Q: The target is a Pseudomonadota protein containing an anti-sigma-28 factor FlgM C-terminal domain. Its sequence, possibly just one domain, is: MAQQMGSGEIADLVHQMEQSEDDPRRCYALVKQRISEFRQSGYAIPDDLVRMERALMVECMQASQGR

The starting binder is a nanobody: QVQLQESGGGLVQPGGSLRLSCAASGSISSFYIMGWYRQDPGKGRELVALIFRNGTAIYAGSVKGRFTISRDNAKNTVYLEMSSLKPEDTAVYYCNARRVIGAGSGQSFWGQGTQVTVSS

Co-folded model of the target and the binder:
């Protein structure tokens, strides 16, 4: 059940992000949940997920709610 | 409404290179994600590459190491530089962009597509 996170895993996550009403906060939550699933399963967390989580965290800090 | 227009597609030999451009009719600095997708007839669109506002780039495994996505905010354009092209890269390539429009809601835009054909 190895450390392979192929293109299919990123593509599936991005597809879920596309269904999140394009909200960076929901996208951030999806990436965090995916990272948590890898951690709980004992798999190494792919660098692409860490990089995405970081990028979306910045966007969540910058996203304005009615400002 | 922002419009996205892809260009740069064409016919190329295996091993060749192409540069796709996605020009936006407005500022791309408002988009927190832009990306390239591709589609064969009768199939859903598949991710090729994403680029976040901060410059972070994410690639599908099948193109990693061969394709580079970049953005130029001054020109309101996102690029996909493709090298070592293979017949399986043949597809219509679509530009996508997403921005926040407030209150936990976003907006997504798609271009019309540009054909890339890799064939001898």
């Amino acid at each position: 059940m190895a450390q392979q996170m192929g293109s299919g895993e990123i593509a599936d996550l991005v597809h879920q992000m596309e269904q999140s009403e394009d909200d960076p906060r929901r996208c951030y939550a999806l990436v965090k949940q995916r990272i948590s699933e890898f951690r709980q399963s004992g798999y190494a967390i792919p660098d692409d997920l860490v990089r995405m989580e970081r990028a979306l965290m910045v966007e969540c800090m910058q996203a304005s709610q009615g400002r | 409404q922002v419009q996205l227009q892809e260009s740069g597609g064409g016919l190329v030999q295996p091993g060749g290179s192409l540069r796709l451009s996605c020009a936006a009719s407005g500022s791309i600095s408002s988009f927190y994600i832009m990306g390239w997708y591709r589609q064969d007839p009768g199939k859903g669109r598949e991710l090729v590459a994403l680029i976040f506002r901060n410059g972070t780039a994410i690639y599908a495994g099948s193109v990693k190491g061969r394709f580079t996505i970049s953005r130029d905010n001054a020109k309101n354009t996102v690029y996909l530089e493709m090298s070592s092209l293979k017949p399986e890269d043949t597809a219509v390539y679509y530009c996508n962009a997403r921005r926040v429009i407030g209150a936990g809601s976003g907006q997504s835009f798609w271009g019309q597509g540009t054909q890339v054909t890799v064939s001898s």

Where do they meet?

A: On a largely helical surface of the target, with a hydrophobic patch around M52, A55 and L56 and an acidic stretch including E18, E21 and D22. The binder's CDR2 covers the patch, CDR3 meets the acidic stretch, and CDR1 and the framework add contacts. Numbering is sequential along each chain and follows no antibody scheme. All structures and binding effects here are computed, not measured, and may be mistaken.

Q: Does F52H with R53H improve binding, or is it a liability?

A: It's a severe predicted liability. In CDR2, F52 rests against the target's M52, A55 and L56, while binder R53 forms a salt bridge with target E59. The variant has no reliable placement. Histidine is more polar than phenylalanine and usually uncharged, so both interactions may suffer. The starting sequence remains the working design.

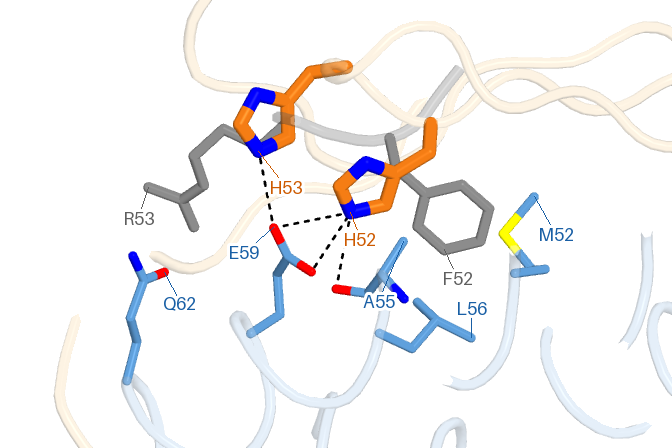
F52H and R53H are shown with old side chains in gray, new ones in orange, and target residues including M52, A55, L56 and E59 in blue. Dashes in these pictures mark polar contacts in a single prediction; the text follows the consensus of the predictions, so the two can differ.

Q: Predict the consequence of R98K with S105G for target engagement.

A: Probably stronger engagement, so both CDR3 mutations enter the working design. R98 has a salt bridge to target D22 and a hydrogen bond to the backbone of target M17. K98 gives up that hydrogen bond but pairs with both E18 and D22 on the target, which may suit this acidic stretch better. Binder position 105 only grazes the target before and after, though its contribution can't be separated.

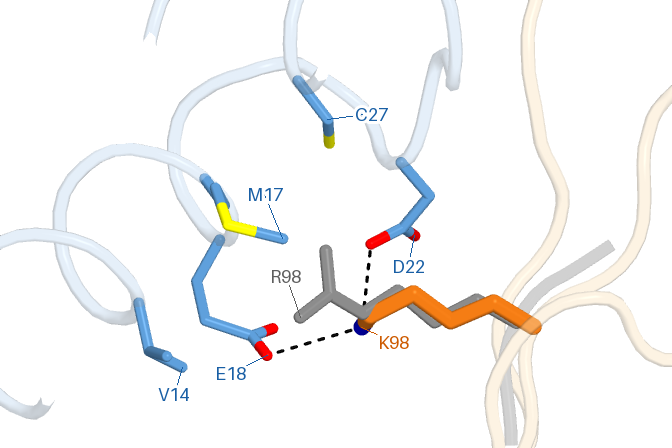
R98K is shown near target M17, E18 and D22.

Q: Does the variant with K98N and V100W gain or lose affinity compared with the working design?

A: It loses predicted affinity and is dropped. V100 touches target P24, and the larger tryptophan also reaches target D22 and D23. But neutral N98 loses both salt bridges, and binder Y37 loses contact with target V14. The extra packing may be too little to replace the charge pairing.

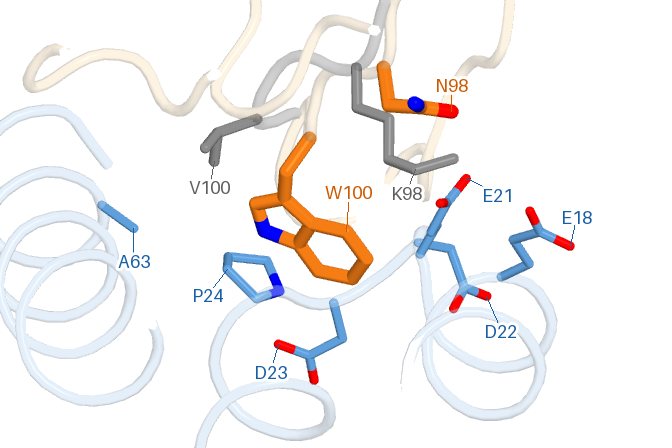
V100W and K98N appear beside target E18, D22, D23 and P24.

Q: L50S, A57V, G105L and S108M: good idea or bad idea for binding?

A: Bad idea; predicted binding drops sharply, and none is kept. In CDR2, L50 brushes target V14 and the backbone of A57 hydrogen-bonds to target R51. In CDR3, G105 skirts the target and S108 lies against target D22. Three side chains grow, so crowding is possible, but without a dependable model of the complex the cause stays open.

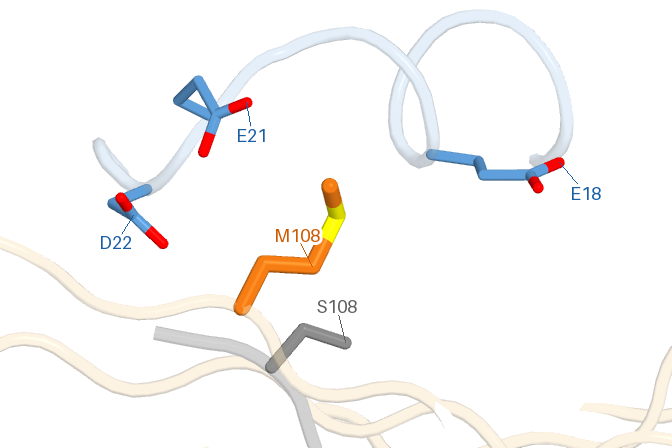
S108M is shown with target E18, E21 and D22.

Q: Does the nanobody bind better with N54H and I58V?

A: No, it is predicted to bind worse, and the working design stands. In CDR2, H54 makes fuller contact with target A55 than asparagine does, while V58 touches target D48 and M52 just as isoleucine does. Valine is one carbon smaller and may fill the space less well, but the contacts don't explain the loss.

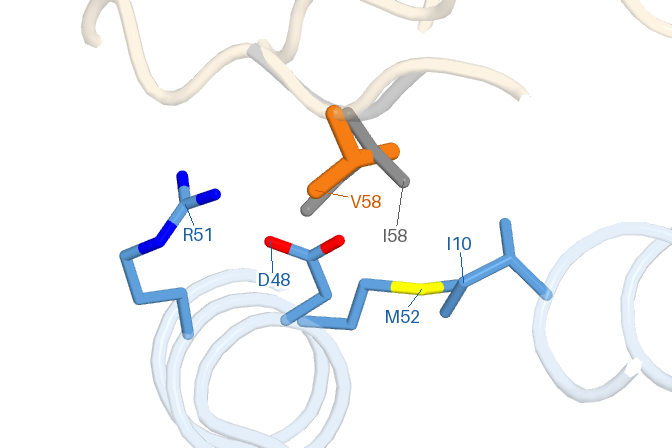
I58V is shown among target I10, D48, R51 and M52.

Q: Is F52A with S108N an improvement or a liability?

A: A major liability in the prediction, so both are discarded. Alanine removes the binder ring that covers target M52, A55 and L56, and asparagine enlarges a side chain beside target D22. No convincing bound arrangement emerges. Lost hydrophobic packing is a plausible cause, though this step doesn't isolate it.

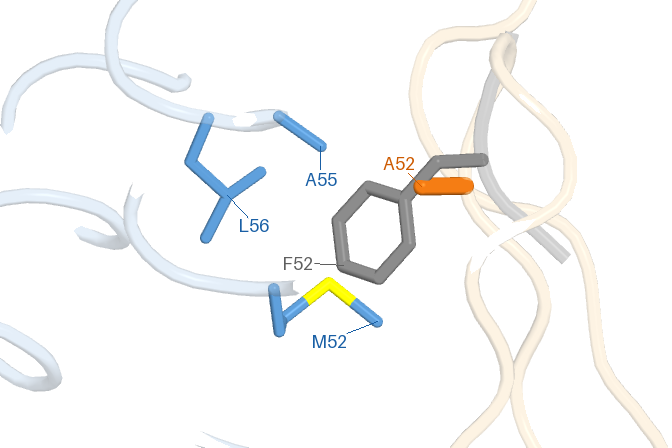
F52A appears against target M52, A55 and L56.

Q: What should I58V, Y59F, G104E and S108N do to engagement?

A: Probably weaken it, so none carries forward. V58 retains contact with target D48 and M52, and N108 with target D22. F59 newly skims target D48, and binder R53 and G106 even gain contacts. However, G104E puts a negative charge near target E21 and D23. Repulsion could contribute, as could the smaller side chain at binder position 58.

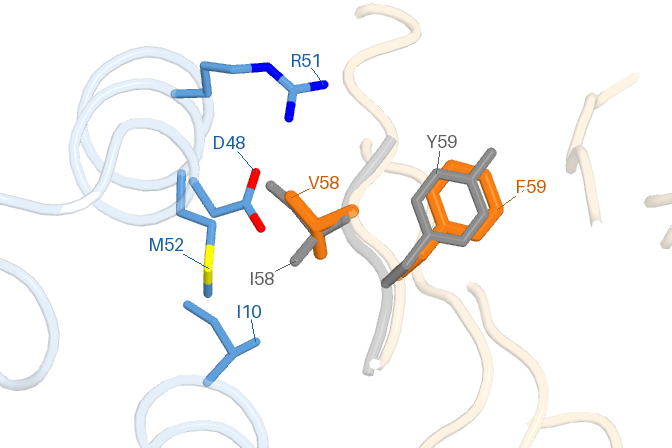
I58V and Y59F are shown near target I10, D48, R51 and M52.

Q: Does the variant with Y32I and I58L gain or lose affinity?

A: It is expected to lose affinity and is set aside. In CDR1, Y32 hydrogen-bonds to the backbone of target D22 and touches target P24, L56 and E59. Isoleucine, lacking the ring and hydroxyl, keeps only the P24 and E59 contacts. Binder K98 also loses its bridge to target D22. These losses may outweigh gains such as L58 reaching target R51.

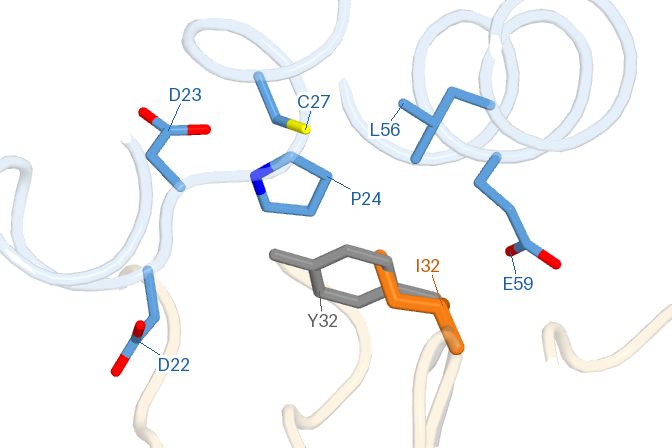
Y32I is shown with target D22, P24, L56 and E59.

Q: L50R plus F52S: good idea or bad?

A: Bad; modelled binding falls steeply, and the working design is unchanged. L50R introduces a charge near the target's nonpolar V14, and F52S leaves a small polar group where a ring meets target M52, A55 and L56. Both seem poor chemical matches, although the variant's position is too uncertain to assign new contacts.

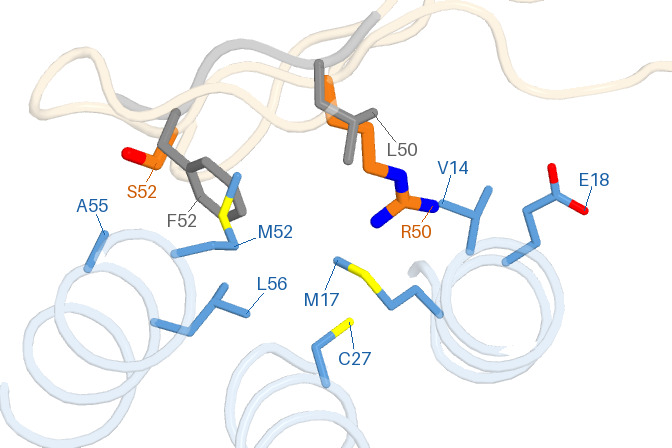
F52S and L50R appear with target V14, M52, A55 and L56.

Q: Is binding better with F52L and A57S?

A: No, it is predicted to be far worse, so neither stays. The variant finds no trustworthy fit. A57 bonds to target R51 through its backbone, which serine could also do in principle. Leucine keeps binder position 52 hydrophobic, so the target patch may need a flat ring, though serine could share the blame.

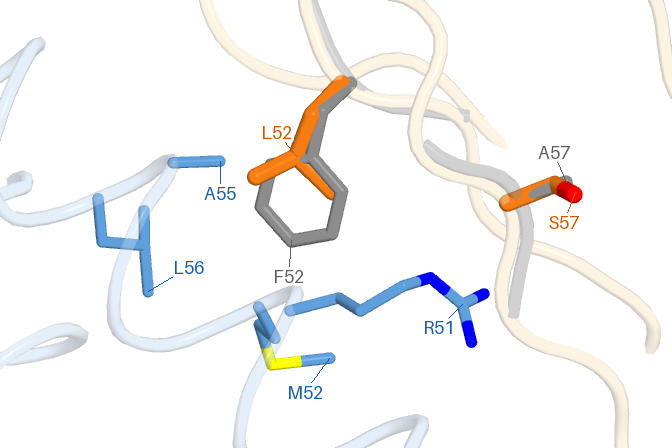
F52L and A57S are shown beside target R51, M52, A55 and L56.

Q: Does Y32E with G104R help binding, or is it a liability?

A: It's a large predicted liability, and both are rejected. Glutamate replaces the binder ring lying on target P24 and L56, bringing a negative charge near target D22 and E59. G104 only brushes target R25, which arginine might repel. These are inferences from the old contacts, as the new complex can't be modelled reliably.

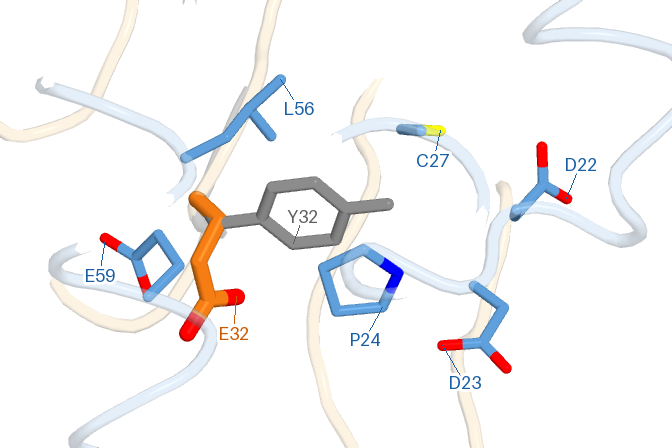
Y32E, laid onto the earlier design's pose, is shown near target D22, P24, L56 and E59.

Q: Predict how F52Y, Y59P, G104K and G106A affect engagement.

A: Probably stronger engagement, and all four join the working design. Y52 keeps a ring on target A55 and L56, though no longer on target M52. A106 turns a glancing contact into a backbone hydrogen bond with target E21 and packing against target D22. K104 brings a positive charge near target E21, and P59 lightly touches target I10 and D48.

Elsewhere, binder G61 gains a backbone hydrogen bond with target S7, and binder N54 and I58 gain packing while Y32 and Y37 lose some. No single mutation can take the credit.

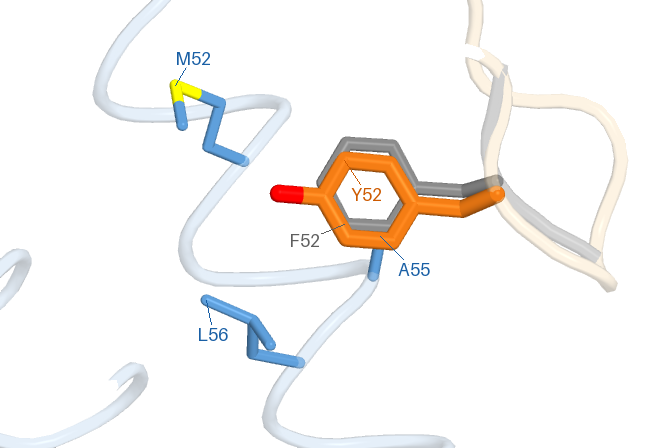
F52Y is shown with target M52, A55 and L56.

Q: With T56D, I58W, G105Y and A106E, is affinity gained or lost?

A: Much predicted affinity is lost, and none is adopted. T56 sits against target R51 and A55, and I58 nestles among target I10, D48, R51 and M52, where tryptophan may not fit. G105Y adds bulk by the target's acidic loop, and A106E adds a like charge. With no credible binding geometry, these possibilities can't be told apart.

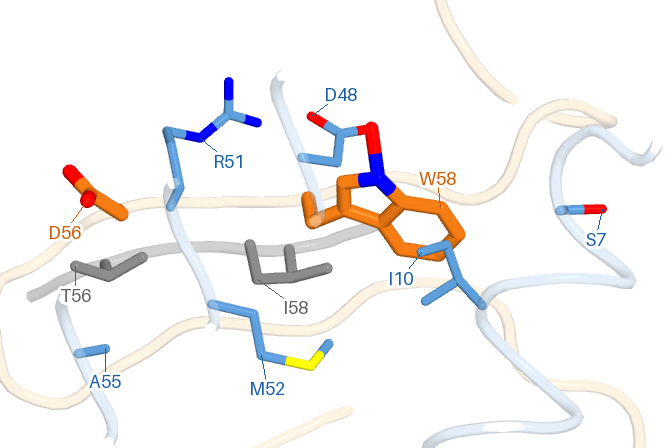
I58W and T56D appear among target I10, D48, R51, M52 and A55.

Q: Y52W and G105L: good or bad for binding?

A: Bad; computed binding drops a long way, so the working design holds. W52 touches target M52 as well as A55 and L56, while L105 loses glycine's faint contacts with target E21 and D23. Binder Y37 regains target V14, and binder N54 loses target A55. The contacts don't account for so large a drop.

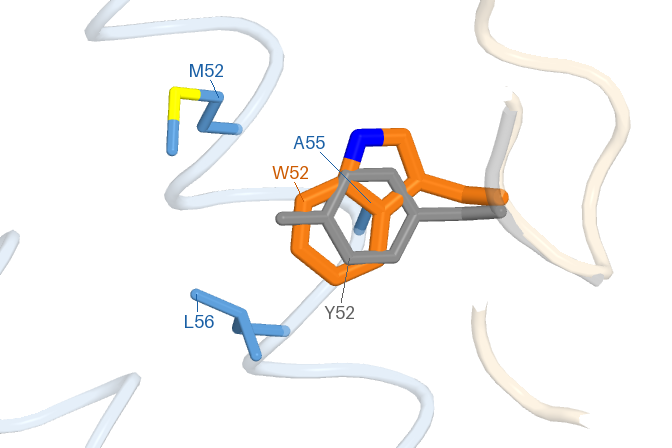
Y52W is shown against target M52, A55 and L56.

Q: Does the nanobody bind better with G105R and A106I?

A: No, much worse by prediction, and both are dropped. R105 makes no lasting contact despite the nearby acids. I106 lies against target D22 and D23 but lacks alanine's backbone hydrogen bond to target E21, and the binder shifts on the target. Larger side chains may keep this part of CDR3 from seating closely.

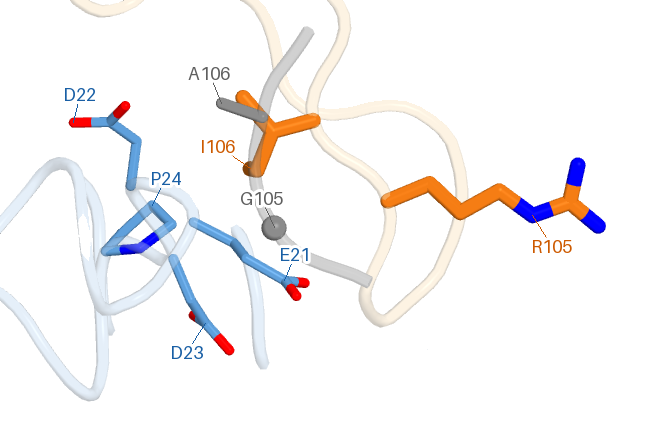
A106I and G105R are shown beside target E21, D22, D23 and P24.

Q: Does L50I with A103G improve binding, or is it a liability?

A: It improves predicted binding, and both are kept. L50 grazes target V14, whereas I50 grazes target M52 as well. Position 103 in CDR3 has no stable contact either way, and binder Y32 gains packing against target D22. A better hydrophobic fit or a freer loop might help, but these small contact changes don't settle the cause.

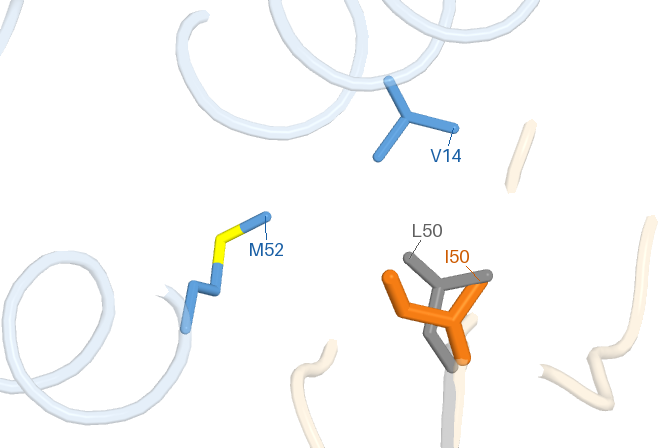
L50I is shown with target V14 and M52.

Q: Which design comes out best overall?

A: The one carrying L50I, F52Y, Y59P, R98K, A103G, G104K, S105G and G106A. It is predicted to bind far better than the start, with a confidently modelled interface. Its sequence is: QVQLQESGGGLVQPGGSLRLSCAASGSISSFYIMGWYRQDPGKGRELVAIIYRNGTAIPAGSVKGRFTISRDNAKNTVYLEMSSLKPEDTAVYYCNAKRVIGGKGAQSFWGQGTQVTVSS

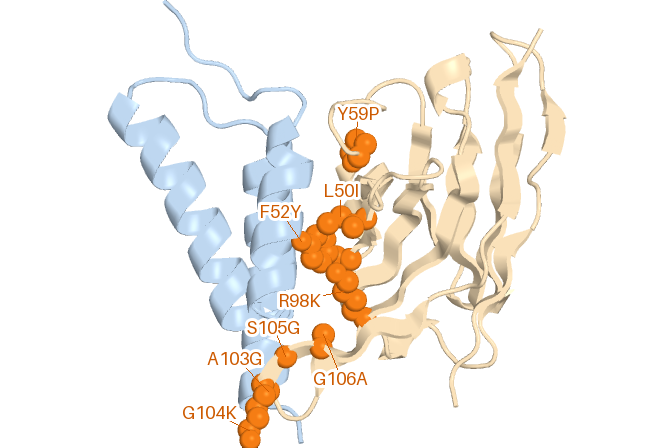
The whole final complex is shown with the target in pale blue, the binder in pale orange, and side chains that differ from the start as orange spheres.

Q: What does this target want from a binder?

A: On the hydrophobic side, the predictions favor tyrosine or phenylalanine at binder position 52, over target A55 and L56, and isoleucine at 58, against target I10 and M52. They also favor binder Y32, which combines ring packing with a hydrogen bond to the backbone of target D22.

Around that core, the favored design answers acids with positive charges: binder K98 pairs with target E18 and D22, binder R53 with target E59, and binder K64 with target D48. Small CDR3 residues, G105 and A106, accompany a backbone hydrogen bond to target E21.

The predictions disfavor variants that put anything else tried at binder position 52, replace Y32 or I58, remove the charge at 98, or place bulky side chains at 105 and 106. Every step combines mutations, so each of these single-position preferences is an inference.